# Mutating a minibinder against a coiled coil domain-containing protein

The target is a coiled coil domain-containing protein from Pseudomonadota.

Target sequence: MADLEHYKAKLNAQLDEWKADLDKMRAKADSKSADARKEMNESIEALESKLAQGRSKLEELRGASTEAFESMRAGANNAWDSIKEAFDKAKSKF

Starting binder: ESIEELLEEFLNQLKNIQKRGEKEGKELVKHAKKKGKSKKEIKEAKEFAEETVEAAQIAALESFLKGLNEAVEQSQ

Predicted complex (target, then binder):
Amino acid sequence: MADLEHYKAKLNAQLDEWKADLDKMRAKADSKSADARKEMNESIEALESKLAQGRSKLEELRGASTEAFESMRAGANNAWDSIKEAFDKAKSKF
Amino acid sequence: ESIEELLEEFLNQLKNIQKRGEKEGKELVKHAKKKGKSKKEIKEAKEFAEETVEAAQIAALESFLKGLNEAVEQSQ
């Protein structure tokens, strides 16, 4: 359906933005020490694996529903709450 | 809310996680400098901020995958 392909295009655009961010990180790795470069490359590889999972999962999408996108929104809110708590705790340490 | 509006809000929330994480990291380092922390402590704050921003990117991607898995299951 045209609406489903529209939604897939928006989700793929988000994956493309993350890929561009990873490419920038990889380009910066050349200026790092050998140990920092290795650690940075390991993080990039993990994120690239997750991006590949995201693209593969999009190929399985067959339709859209309000409930599915409500669930996506809730997950994003939970991720932010966890990060905010980590920073709030860190301010008491530093 | 329409599906279009929910999708746009979801994508905006993901983008905000990354932006807010970067802002919080910069503020943490400024906070440590303002409190007169040692060079070692400021370095530790910078490392924590970098790791937390990276964790924010991972959390956003994992949230995207979890939501997408649920969308696929509901579409089957």

All structures and binding effects here are computed predictions, not measurements.

## Step 1

Which way does predicted affinity move with Ala56→Gln/Leu65→Arg in the binder?

Downward. Ala56 rests against target Ile83, and Leu65 against target Lys50 and Gln53; the variant has no reliable pose. Glutamine may crowd Ile83, or arginine may repel Lys50. The starting design remains the current lead.

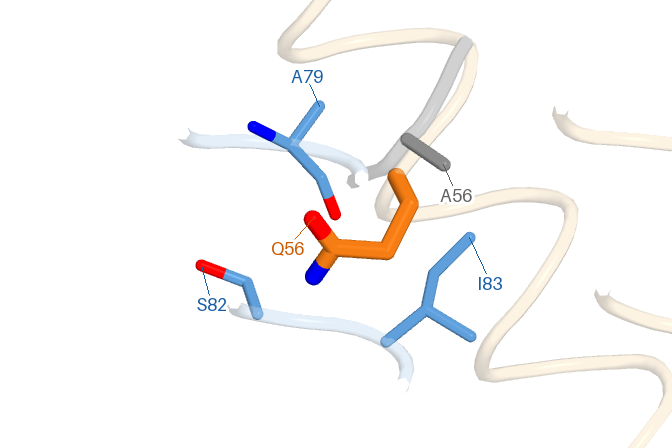
Ala56→Gln near target Ala79, Ser82 and Ile83, with the old side chain gray, the new one orange and target residues blue. In every panel, a dashed line is a polar contact in that particular model; a bond that most other predictions lack is treated as absent in the text.

## Step 2

Is Gly21→Trp/Leu65→Ser predicted to strengthen or weaken binding?

To weaken it, and the binder's placement becomes uncertain. Gly21 only grazes target Trp80 and Phe87, but that need not leave room for tryptophan. Serine also gives up leucine's nonpolar surface beside target Lys50. Neither mutation is kept.

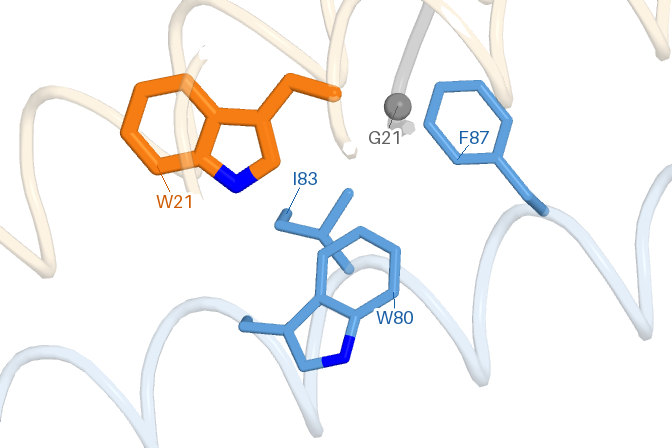
Gly21→Trp near target Trp80, Ile83 and Phe87.

## Step 3

What would you expect Phe10→Gly/Ser75→Glu to do to binding, if anything?

Probably weaken it, with no dependable complex predicted. Glycine removes the ring lying against target Met72 and Ala76 and may loosen the first helix. Glutamate may fit poorly where Ser75 hydrogen-bonds to the backbone of target Arg62. The current lead stands.

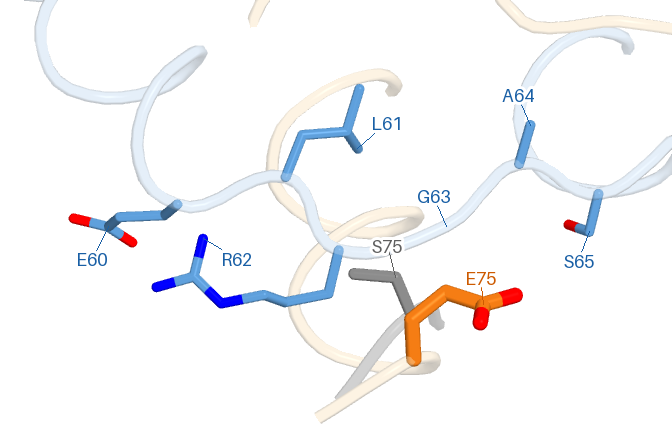
Ser75→Glu, overlaid on the earlier design's pose, beside target Glu60 through Ser65.

## Step 4

Suppose Ala45→Trp/Leu65→Gln is swapped in. Is that an upgrade?

No, a predicted downgrade, without a trustworthy pose. Tryptophan may be too large where Ala45 meets target Phe94. Every Leu65 replacement so far accompanies a loss, suggesting that leucine matters, though none is tested alone. Both mutations are dropped.

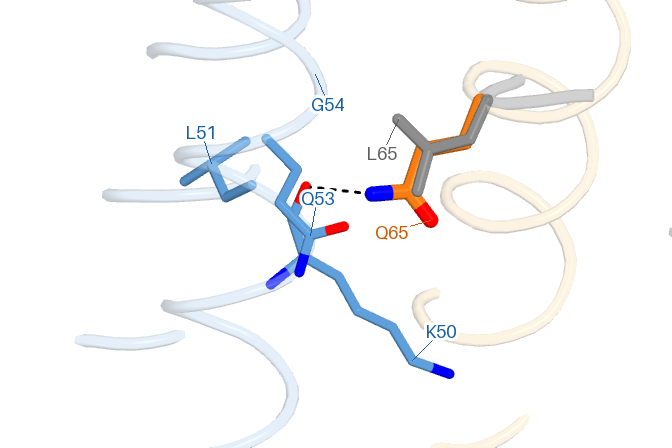
Leu65→Gln near target Lys50, Leu51, Gln53 and Gly54.

## Step 5

Is Phe10→Leu/Leu11→Glu a help, a hindrance or neither?

A predicted hindrance. Binder Leu11 lies along target Lys10 and Gln14, so glutamate could conceivably pair with the lysine, yet no convincing pose emerges. Lost nonpolar surface at either mutated position may be responsible. The current lead is unchanged.

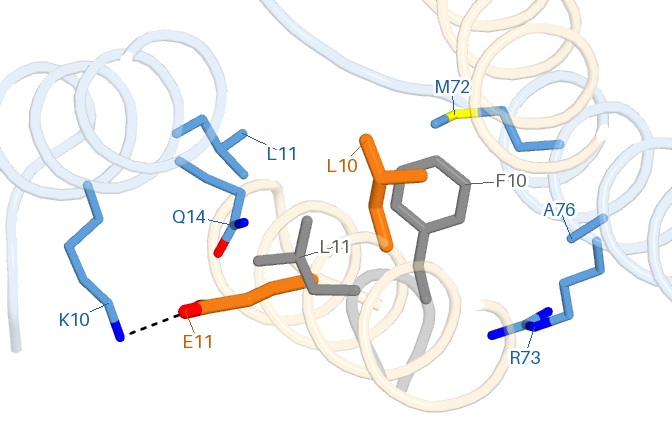
Phe10→Leu/Leu11→Glu among target Lys10, Leu11, Gln14, Met72, Arg73 and Ala76.

## Step 6

Leu7→Ile/Ile58→Val: good idea or bad idea for binding?

Neither; predicted binding holds steady. Ile7 retains target Tyr7, Lys10 and Phe69 but loses target Leu11, while Val58 still reaches target Leu47. Both sites appear to tolerate a similar hydrophobic side chain, but the pair is not adopted.

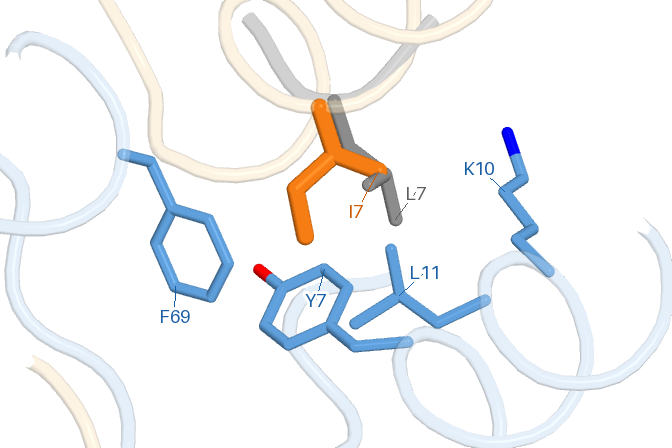
Leu7→Ile among target Tyr7, Lys10, Leu11 and Phe69.

## Step 7

In which direction does Ile17→Leu/Leu61→Ile shift predicted affinity?

Upward, making this variant the current lead. Leu17, in the first helix, keeps target Trp80 and trades Ala76 for Ala79. Ile61, in the second, keeps target Trp18 and Leu51 but loses Leu47 and Lys50. Binder Phe64 gains target Gln14. Different branching may improve the fit, though the contacts alone do not explain the gain.

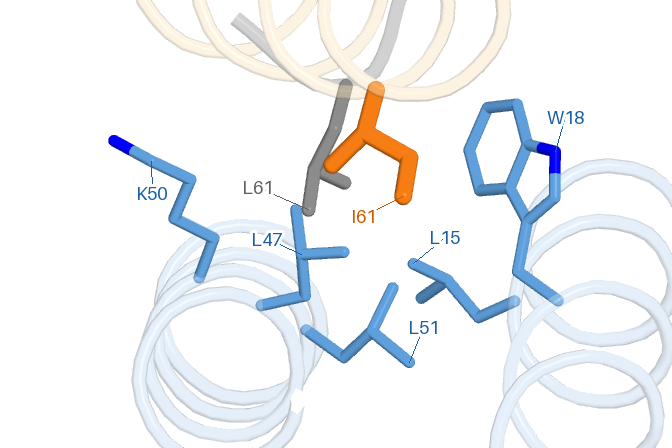
Leu61→Ile among target Leu15, Trp18, Leu47, Lys50 and Leu51.

## Step 8

Should Glu4→Arg/Ala45→Tyr strengthen or weaken binding?

It is predicted to weaken it greatly. Glu4 hydrogen-bonds to target His6 and forms a salt bridge with target Lys10; arginine abandons both for target Asp3. Nearby, binder Ile3 and Leu7 lose some packing. Tyr45 still touches target Phe94. The charge reversal is a plausible cause, but tyrosine's bulk may contribute. Neither is retained.

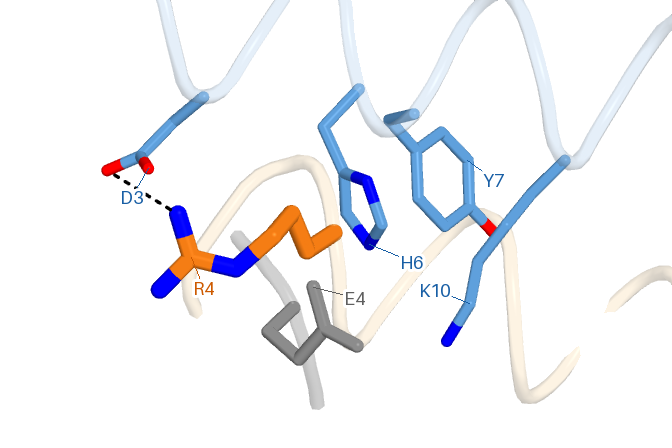
Glu4→Arg near target Asp3, His6, Tyr7 and Lys10.

## Step 9

What effect on binding would you expect from Leu7→Trp/Gly67→Tyr?

Probably a severe weakening, with no credible pose predicted. Leu7 nestles among target Tyr7, Lys10, Leu11 and Phe69, a site that accepts isoleucine but that tryptophan may overfill. Tyrosine adds further bulk where Gly67 skims target Met72. The current lead holds.

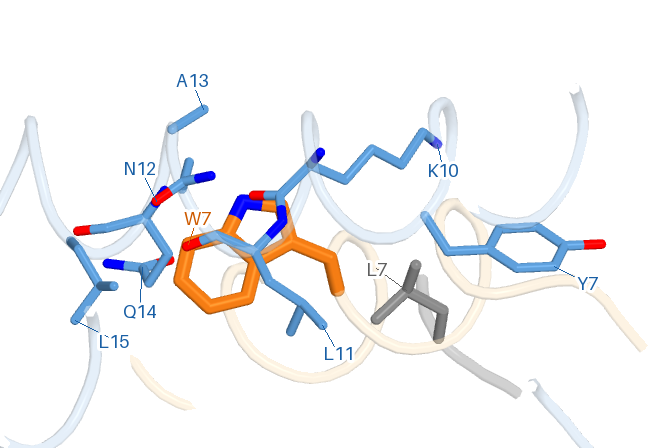
Leu7→Trp, superimposed on the earlier design's pose, near target Tyr7, Lys10, Leu11 and Gln14.

## Step 10

Would swapping in Phe10→Tyr/Gly67→Glu be an upgrade?

No, more of a wash in the predictions. Tyr10 preserves the ring against target Met72 and Ala76, though it loses Arg73. Glu67 reaches target Ser71 and Met72, so this position can hold more than glycine. Binder Gln74 loses its hydrogen bond to target Ala68, perhaps offsetting that gain. The pair is set aside.

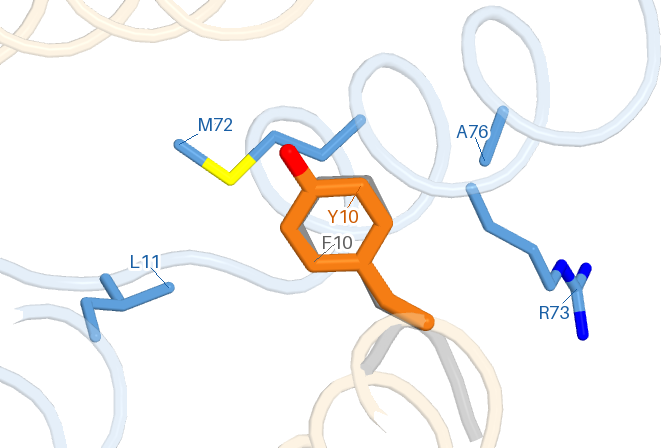
Phe10→Tyr near target Leu11, Met72, Arg73 and Ala76.

## Step 11

What is your verdict on Ala45→Asn/Leu65→Gly: help, hindrance or neither?

A major predicted hindrance, leaving the pose unresolved. Asparagine puts a polar group beside target Phe94, while glycine removes the side chain covering target Lys50 and may destabilize the second helix. Either could do the damage, and both are discarded.

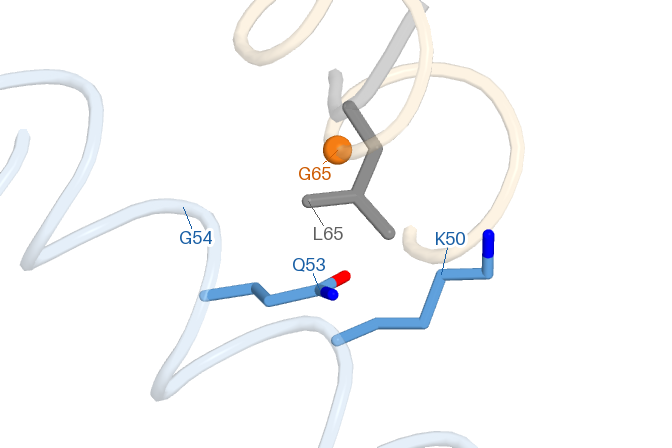
Leu65→Gly near target Lys50, Gln53 and Gly54.

## Step 12

Is Lys15→Arg/Arg20→Lys a good idea or a bad one?

A good idea: predicted affinity rises, and this becomes the current lead. Lys15 only brushes target Gln14 and Glu17, whereas arginine's longer reach allows a hydrogen bond to Gln14. Lys20 lies against target Trp80, as Arg20 did. The new bond may explain the gain, although the mutations are not separated.

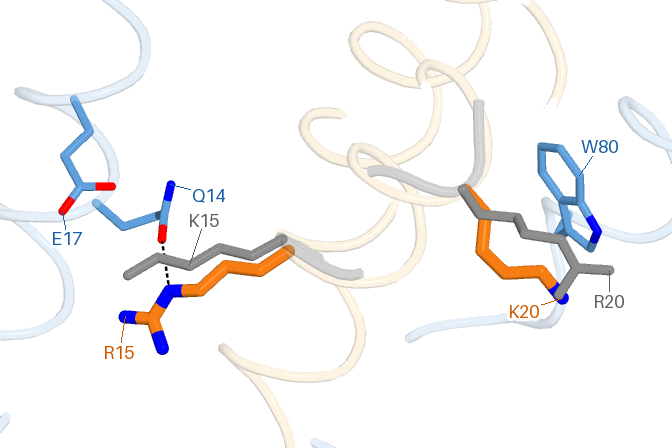
Lys15→Arg/Arg20→Lys with target Gln14, Glu17 and Trp80.

## Step 13

Where does predicted affinity go with Gln13→Leu/Gly21→Ala?

Up, so both mutations join the current lead. Gln13 touches target Arg73; leucine extends that contact to Ala76 and Asn77. Ala21 sits lightly against target Trp80, Ile83 and Phe87. Broader nonpolar coverage and alanine's stronger helix preference could each contribute.

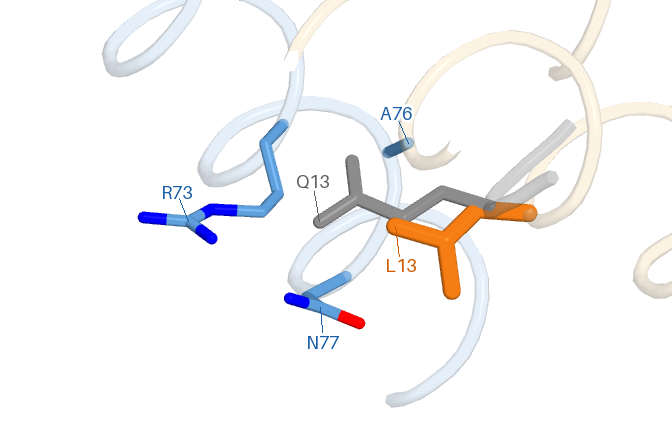
Gln13→Leu against target Arg73, Ala76 and Asn77.

## Step 14

Is Thr52→Met/Ala60→Ser predicted to tighten or loosen binding?

Neither; it stays about the same. Met52 adds target Ile83 and Ala86 to threonine's contact with Phe87, and Ser60 meets target Trp18 more closely than alanine does. However, binder Leu13 loses packing and Glu24 loses its salt bridge to target Lys91. These changes may cancel, and the current lead stays.

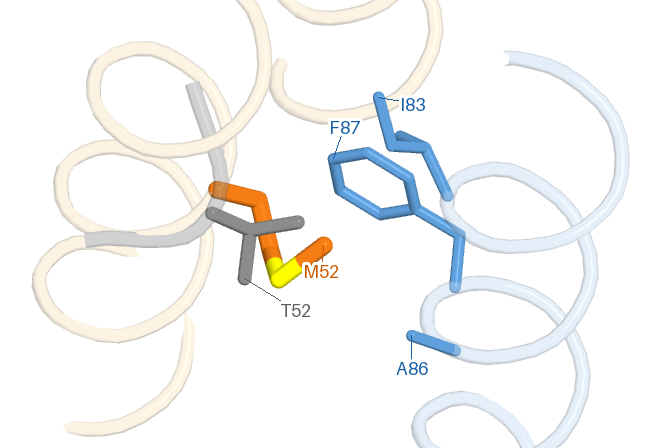
Thr52→Met beside target Ile83, Ala86 and Phe87.

## Step 15

How would you expect Phe10→Gly/Glu70→Ile to affect binding?

The prediction is weaker binding. Gly10 hardly reaches target Phe69 and Met72, giving up phenylalanine's snug contact with Met72 and Ala76. Ile70 touches target Glu67 and Ala68 but cannot make glutamate's hydrogen bond to target Ser71. Either loss could matter, and neither mutation is carried forward.

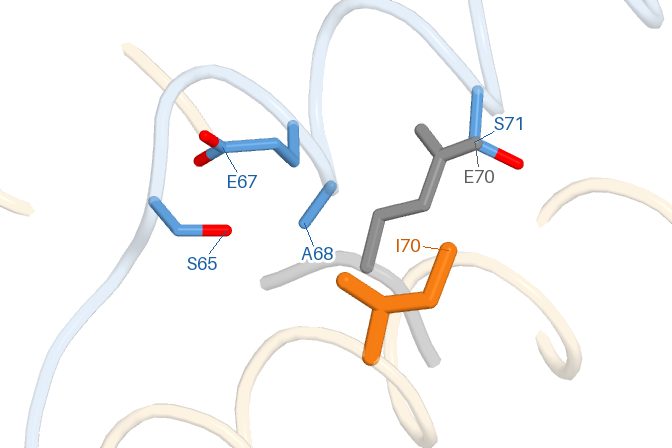
Glu70→Ile near target Ser65, Glu67, Ala68 and Ser71.

## Step 16

Suppose Ala60→Ser/Glu70→Ile goes in. Is binding upgraded?

No, it is a large predicted downgrade. Ser60, like alanine, only grazes target Trp18, while Ile70 again forfeits the bond to target Ser71, touching Ala68 instead. Binder Glu4 also loses target His6 and Lys10. Since Ser60 appears in the neutral step 14, Ile70 is the likelier cause, though the contacts do not explain why this loss exceeds step 15's. The pair is rejected.

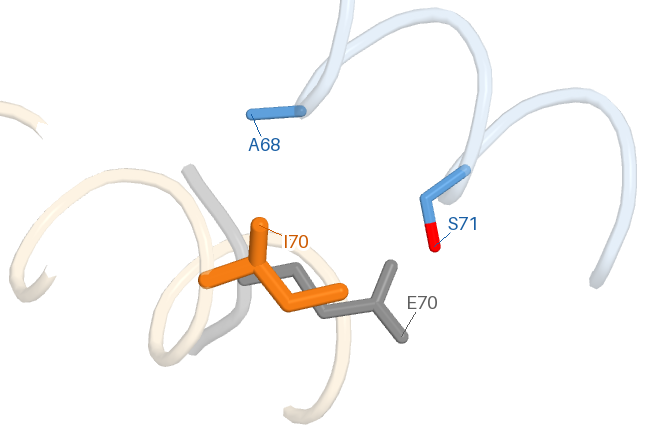
Glu70→Ile near target Ala68 and Ser71.

## What the target wants from a binder

The best design comes from step 13 and carries Gln13→Leu/Lys15→Arg/Ile17→Leu/Arg20→Lys/Gly21→Ala/Leu61→Ile. It has a confidently modelled interface and is predicted to bind far better than the start.

Final binder: ESIEELLEEFLNLLRNLQKKAEKEGKELVKHAKKKGKSKKEIKEAKEFAEETVEAAQIAAIESFLKGLNEAVEQSQ

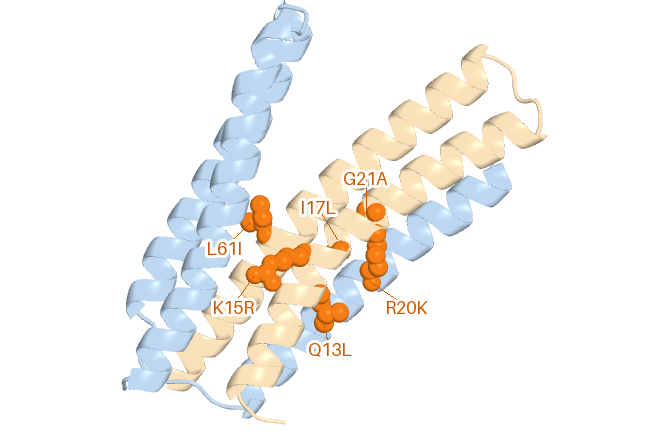
The whole final complex, with the target pale blue, the binder pale orange and side chains that differ from the start as orange spheres.

The predictions favor hydrophobic surfaces along both binder helices. The first uses leucine or isoleucine at 7, an aromatic ring at 10, and leucines at 11, 13, 14 and 17, spanning target Tyr7, Trp18, Phe69, Met72 and Trp80. The second places Phe48 against target Phe87, Ile61 and Phe64 against target Trp18, and Leu65 against target Lys50. Small alanines appear to suit binder positions 21, 45 and 56.

Polar partners complete the modelled interface: binder Glu4 with target His6 and Lys10, binder Arg15 with target Gln14 and Glu17, binder Glu70 with target Ser71, and binder Ser75 with the backbone of target Arg62.

The predictions disfavor very bulky residues at 7, 21 and 45, glycine at 10, polar residues or glycine at 65, positive charge at 4 and isoleucine at 70. Because every mutation is tested in a pair, these preferences remain inferences.